A glutamate sat at the very end of one of the target's helices, with leucines just behind it and a loop just ahead, placing a negative charge beside hydrophobic side chains. The target was a DUF982 domain-containing protein from Mesorhizobium alhagi, and the binder was a nanobody, numbered here sequentially along its chain.

Target sequence: MVKLEDGIFDQAVKVQGARPGQVQHIGSARKAAEWLLNKWPLKIDTAKARAARKACLEVLEGQRKAAAARQAFRDAAEEAGILIGDDNPPTPKPMMRKT

Starting nanobody: QVQLVESGGGLVQAGGSLRLSCAASGYIPHLLSMGWYRQAPGKERELVAGIFRIDSYTYYADSVKGRFTISRDNAKNTVYLQMNSLKPEDTAVYYCAAIISAYGLKRYWGQGTQVTVSS

Backbone model:
Amino acid sequence: MVKLEDGIFDQAVKVQGARPGQVQHIGSARKAAEWLLNKWPLKIDTAKARAARKACLEVLEGQRKAAAARQAFRDAAEEAGILIGDDNPPTPKPMMRKT
Amino acid sequence: QVQLVESGGGLVQAGGSLRLSCAASGYIPHLLSMGWYRQAPGKERELVAGIFRIDSYTYYADSVKGRFTISRDNAKNTVYLQMNSLKPEDTAVYYCAAIISAYGLKRYWGQGTQVTVSS
Repeated sequence: MVKLEDGIFDQAVKVQGARPGQVQHIGSARKAAEWLLNKWPLKIDTAKARAARKACLEVLEGQRKAAAARQAFRDAAEEAGILIGDDNPPTPKPMMRKT
Repeated sequence: QVQLVESGGGLVQAGGSLRLSCAASGYIPHLLSMGWYRQAPGKERELVAGIFRIDSYTYYADSVKGRFTISRDNAKNTVYLQMNSLKPEDTAVYYCAAIISAYGLKRYWGQGTQVTVSS
């Protein structure tokens, strides 16, 4: 067996796990694809979920950059109601004004 | 436990066609995609084409778009690569590959079949 490239994200996407209080950190296209295929909470296969699976597999096949799969996965996770915490891509941002 | 068996390779003149087949057998709990990679002497193995099982979405390397077509037999774990308008630069060993999810995503490989395109 030859190992599968992971398609590492610049910043993980946090999602609600299968159990209450469980937070999962999805840091690669490989993990995102596993999550979409094996642990997805929606029964209906939505356009965003299909786009996320496609983007993840394209990354794993070297056809797209990992950032595209991260964005598609984040959008699908938000639609599915499991997105947790900071969902922005890792880009420079103005300093926070609070403390 | 997973076997990928390629067939259909051979020698063909430039401009000709070949059709590759690959059958997956053995323990295959969740087949996610199948496809083809190729490796020319002195080069890294590169993606040629792939197809997702669930929605039949296909994808191709830029160098083969419009000339190669991947397809699958829905009743079997079998994929085909129709290679048209072959060029000498298509000469390589062609490997069937499958992405299978069980306790993790893994890529499995066939033993390869030689395709030689003469000018």

Nothing was measured: the complexes were computed, and every effect on binding was judged from those models. Each variant was compared with its parent, the best design up to that point. The starting nanobody had no reliable placement on the target.

The first variant changed Y to S at position 59, in CDR2, and predicted binding was weaker. The substitution removed an aromatic ring and kept only a small hydroxyl side chain. Neither version docked convincingly, so there were no dependable contacts to explain the difference.

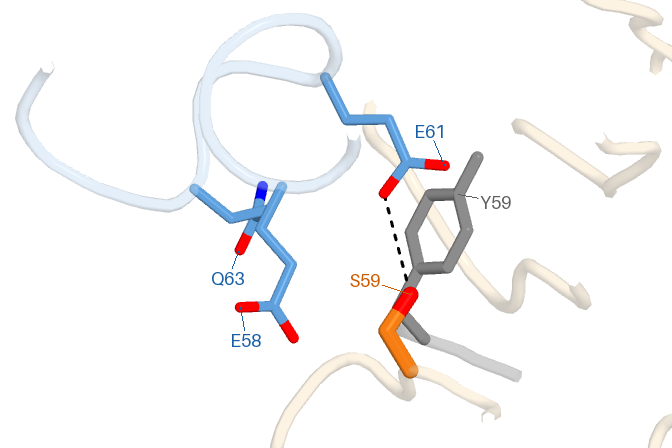
Y to S at binder position 59 near target E58, E61 and Q63, with the old side chain in gray, the new one in orange and target residues in blue. Only one of the repeated predictions is pictured each time, with dashes for its possible hydrogen bonds; the text counts only contacts that most of the models share.

Changing Y to E at position 57 in CDR2, together with Y to M at position 108 in CDR3, was predicted to weaken binding. One ring gave way to an acid and the other to a flexible hydrophobic chain. The pose stayed uncertain, and the two effects could not be separated.

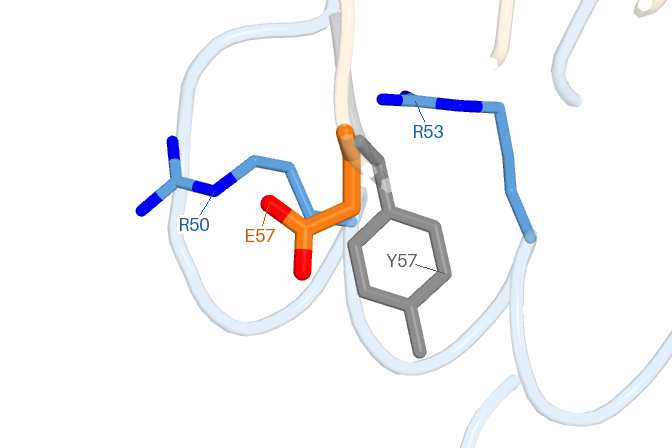
Y to E at binder position 57 near target R50 and R53, with the old binder laid onto the new pose.

The next variant paired Y to W at position 57 with S to L at position 101, in CDR3, and its predicted binding was also weaker. Both substitutions added hydrophobic bulk, but the nanobody still found no settled position.

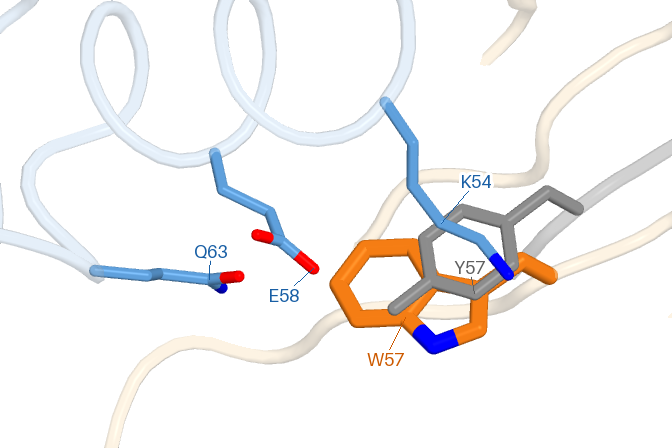
Y to W at binder position 57, with target K54, E58 and Q63.

L to D at position 105 was predicted to weaken binding. It put a short, charged side chain in place of a hydrophobic one in CDR3. That can be costly where a residue needs to be buried, although these models were too uncertain to show it.

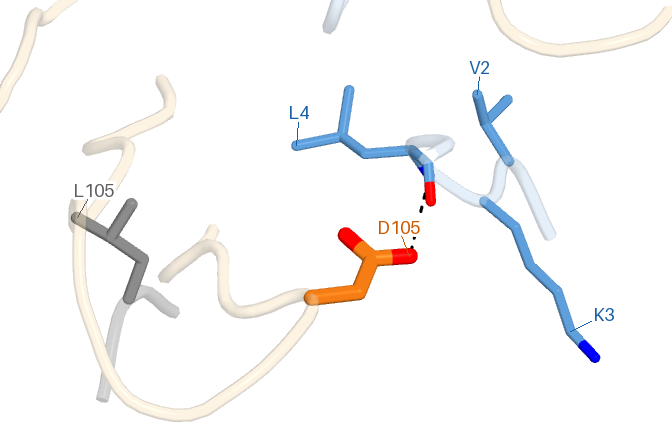
L to D at binder position 105 near target V2, K3 and L4, with the old binder laid onto the new pose.

With G to K at position 104, next door in CDR3, predicted binding was weaker. Lysine added length and positive charge while reducing backbone freedom. Without a credible pose, none of these could be singled out as the cause.

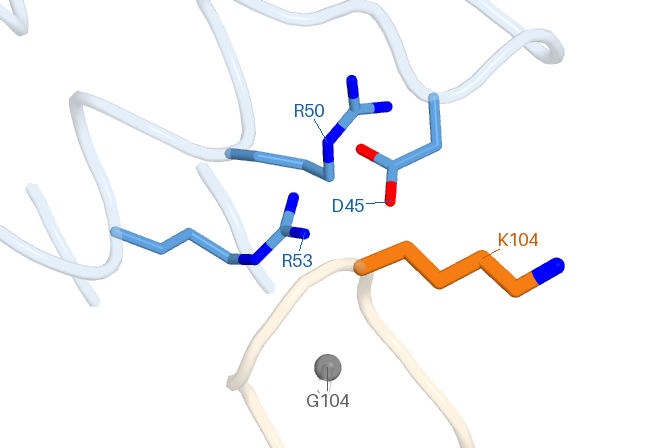
G to K at binder position 104 near target D45, R50 and R53, with the old binder laid onto the new pose.

In CDR1, L to Y at position 32 gave weaker predicted binding. The larger, partly polar ring left the docking unresolved. The starting nanobody therefore remained the parent.

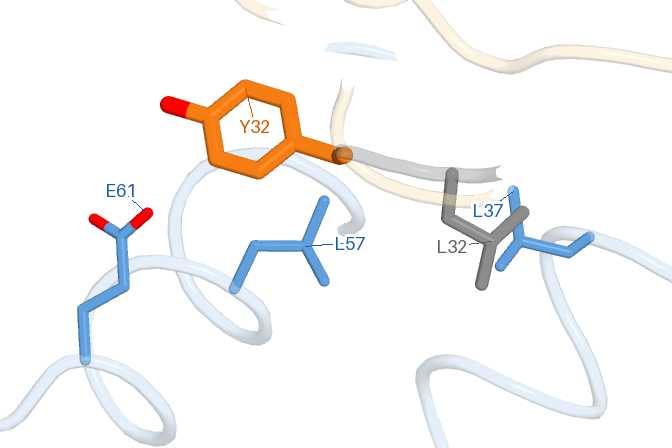
L to Y at binder position 32, with target L37, L57 and E61.

F to H at position 52, in CDR2, was predicted to strengthen binding. Where the phenylalanine design had lacked a defined interface, H52 now rested against target K54, L57 and E61 and formed a hydrogen bond to E61. Histidine keeps a flat ring for packing but adds nitrogens that can donate a hydrogen bond, which phenylalanine cannot do. That combination plausibly suited a spot where a carboxylate lay beside a leucine, and may have helped fix the nanobody's orientation. This variant became the parent.

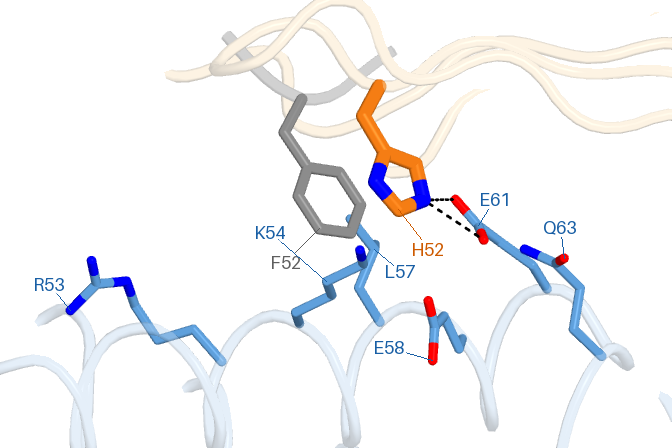
F to H at binder position 52, with target R53, K54, L57, E58, E61 and Q63.

Predicted binding was much weaker after G to S at position 104. The parent's glycine only grazed target E34, yet the serine variant lost its reliable pose. So slight a contact did not explain so large an effect. The shape of CDR3 may have been sensitive to this position in that parent, and the glycine was retained.

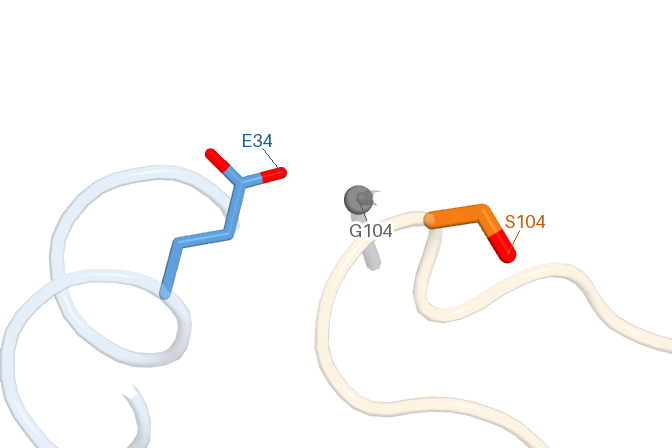
G to S at binder position 104, with target E34.

I to L at position 99, in CDR3, was predicted to weaken binding greatly. I99 had packed against target L57 and L60, whereas the leucine variant could not be placed with confidence. The two side chains are equally large and similarly hydrophobic, but isoleucine branches closer to the backbone. The result suggested that exact shape mattered against this leucine pair, or in supporting the loop above it.

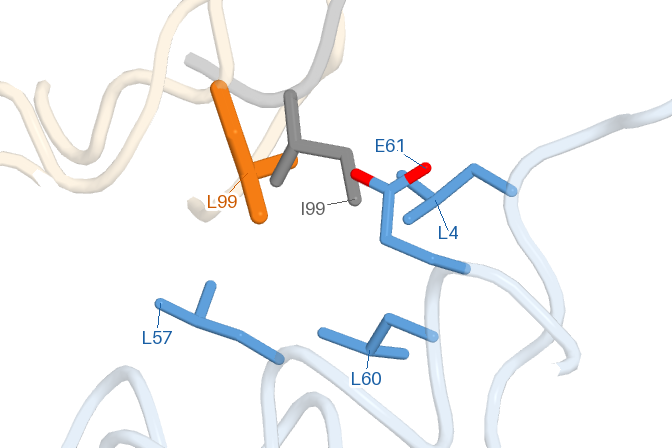
I to L at binder position 99, with target L4, L57, L60 and E61.

K to S at position 106 left predicted binding essentially unchanged. Neither side chain at this CDR3 position kept in steady contact with the target, consistent with a tolerant site. The neighboring binder residue R107 did lose its packing against target L4 and its hydrogen bond to that residue's backbone, with no evident overall cost. The substitution was not carried forward.

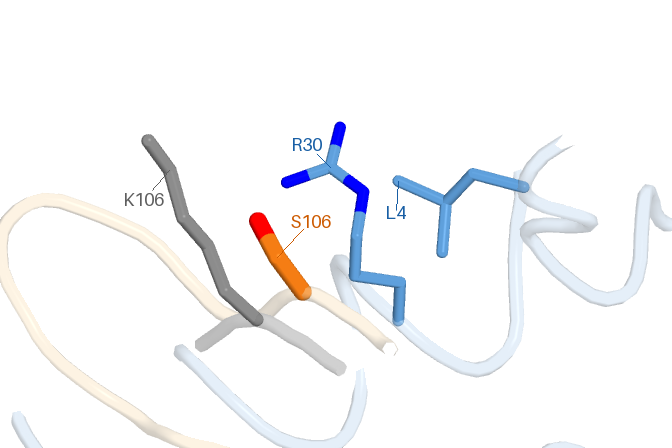
K to S at binder position 106, with target L4 and R30.

For I to D at position 54, in CDR2, predicted binding was stronger. Neither the isoleucine nor the aspartate made a lasting contact with the target, but binder Y57 now packed against target K54. The benefit therefore seemed indirect. Aspartate is well suited to exposed turns and may have adjusted the loop, and extra negative charge in the region of the target's lysine could also have helped. The new parent carried both H52 and D54.

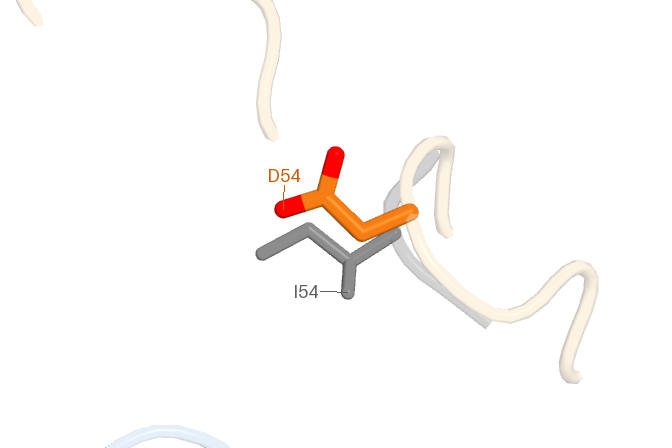
I to D at binder position 54, with no target residue close enough to be drawn.

Combining L to N at position 32 with S to D at position 33 made predicted binding far weaker. In the parent, these CDR1 residues worked side by side: L32 lay against target L37 and L57, while S33 touched L57 and hydrogen-bonded to E61. The variant had no dependable pose. Asparagine would offer less hydrophobic surface to the leucines, and aspartate would set a negative charge beside the glutamate. Either could have been damaging, and the pair did not reveal which mattered more.

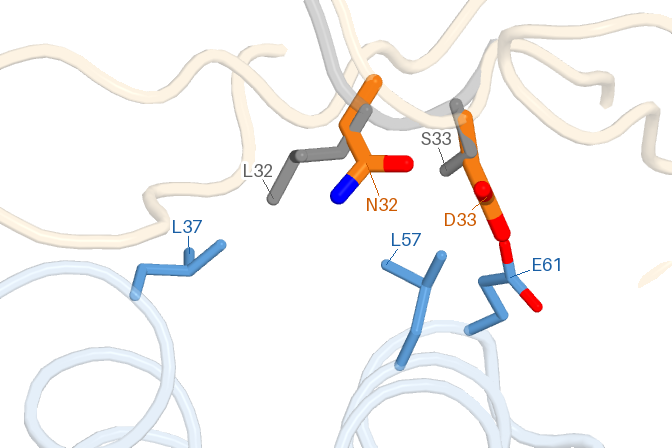
L to N at binder position 32 and S to D at position 33 near target L37, L57 and E61, with the variant laid onto the earlier design's pose.

S to F at position 101, made together with G to S at position 104, was predicted to strengthen binding. S101 had only brushed target L37 and N38, but F101 packed against both and against E34. S104, like the glycine before it, scarcely reached E34. Over in CDR2, binder D55 gained a salt bridge to target K54. A broad ring covering a previously underused stretch of helix was an appealing explanation, but phenylalanine was never tested alone. Serine at 104 had been strongly unfavorable in an earlier parent, so its effect may have depended on its surroundings, or been outweighed here. Both substitutions passed into the new parent.

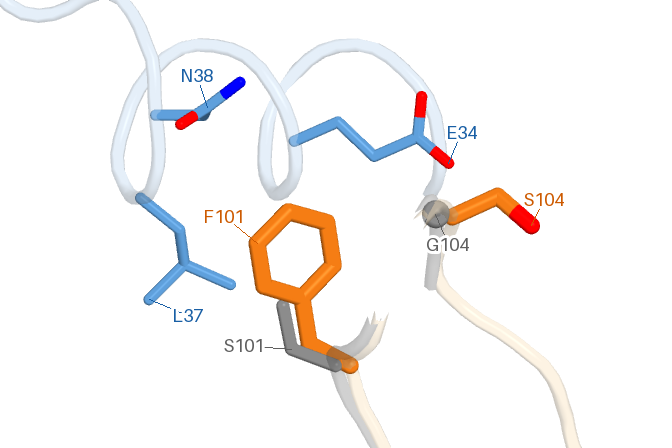
S to F at binder position 101 and G to S at position 104, with target E34, L37 and N38.

I to R at position 99 sharply weakened predicted binding. The isoleucine's packing against target L57 and L60 gave way to an uncertain pose. A long, charged side chain was probably a poor match for that hydrophobic patch, even with target E61 nearby. Together with the leucine result, this pointed to a position with little tolerance for altered shape or chemistry.

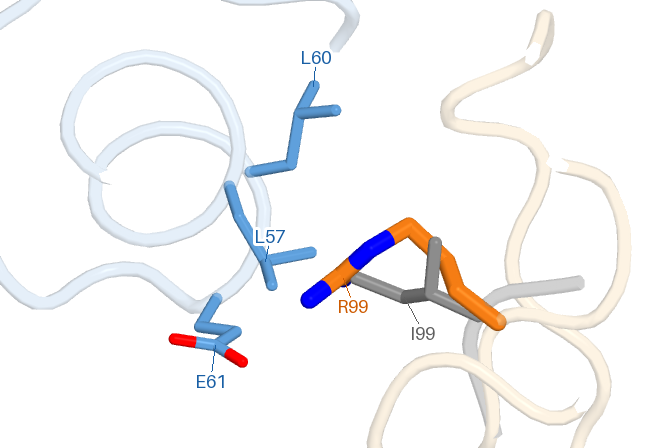
I to R at binder position 99 near target L57, L60 and E61, with the variant laid onto the earlier design's pose.

L to Y at position 32, now made in a parent with a defined pose, gave much weaker predicted binding. L32 contacted target L57 in this parent, and Y32 reached both L57 and L37. However, binder H52 stopped packing against target E61. The larger ring may have disturbed the fit around the glutamate, a reminder that touching more of the target need not improve an interface. Leucine stayed.

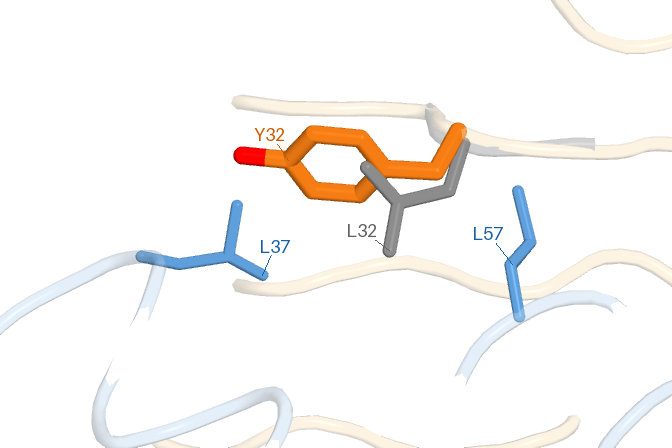
L to Y at binder position 32, with target L37 and L57.

R to W at position 107, in CDR3, was predicted to weaken binding. R107 had packed against target L4 and hydrogen-bonded to the backbone of L4, E5 and L60. Tryptophan packed against L4, L60 and E61 but made none of those bonds, while binder E44 gained one to the backbone of target M1. Arginine can donate to several backbone carbonyls at once, and the added packing apparently did not make up for losing that link between the target's N-terminal segment and its helix. The parent was kept.

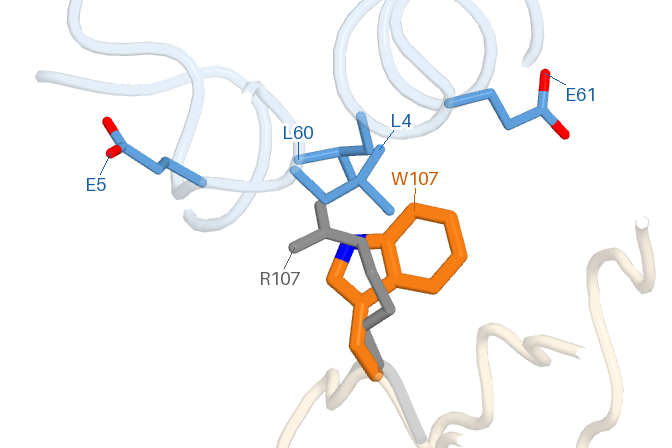
R to W at binder position 107, with target L4, E5, L60 and E61.

The best design overall thus carried F to H at position 52, I to D at position 54, S to F at position 101 and G to S at position 104. Its predicted binding was far stronger than that of the starting nanobody, although the modelled interface was only moderately certain.

Best design: QVQLVESGGGLVQAGGSLRLSCAASGYIPHLLSMGWYRQAPGKERELVAGIHRDDSYTYYADSVKGRFTISRDNAKNTVYLQMNSLKPEDTAVYYCAAIIFAYSLKRYWGQGTQVTVSS

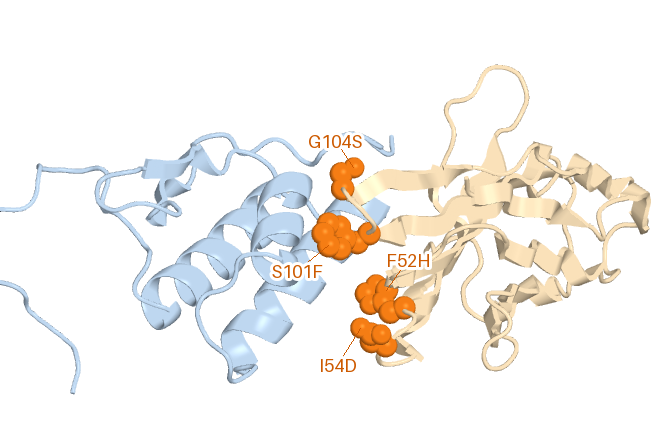
The whole final complex, with the target in pale blue, the binder in pale orange and the side chains that differ from the start as orange spheres.

For this target, the predictions favored hydrogen-bonding partners around E61, supplied by binder S33, H52 and Y59, with framework Y37 reaching its backbone. Beside these, they favored closely fitted aliphatic side chains, with binder L32 on target L57 and binder I99 on target L57 and L60. On the helix bearing target E34, binder F101 covered E34, L37 and N38, though its own contribution was not isolated, and binder L105 lay against target R30, E34 and L60. At the edges, target K54 was met by the acid of binder D55 and the ring of binder Y57, with an aspartate at binder position 54 apparently helping indirectly. Target L4 packed against binder Y37, R107 and W109, and arginine was preferred at 107, where it could bond to the target's backbone.

The predictions argued against reshaping or charging position 99, enlarging position 32 to tyrosine, placing asparagine and aspartate together at 32 and 33, or trading the hydrogen bonds at 107 for aromatic bulk. They supported serine at 104 only in the design that also carried D54 and F101.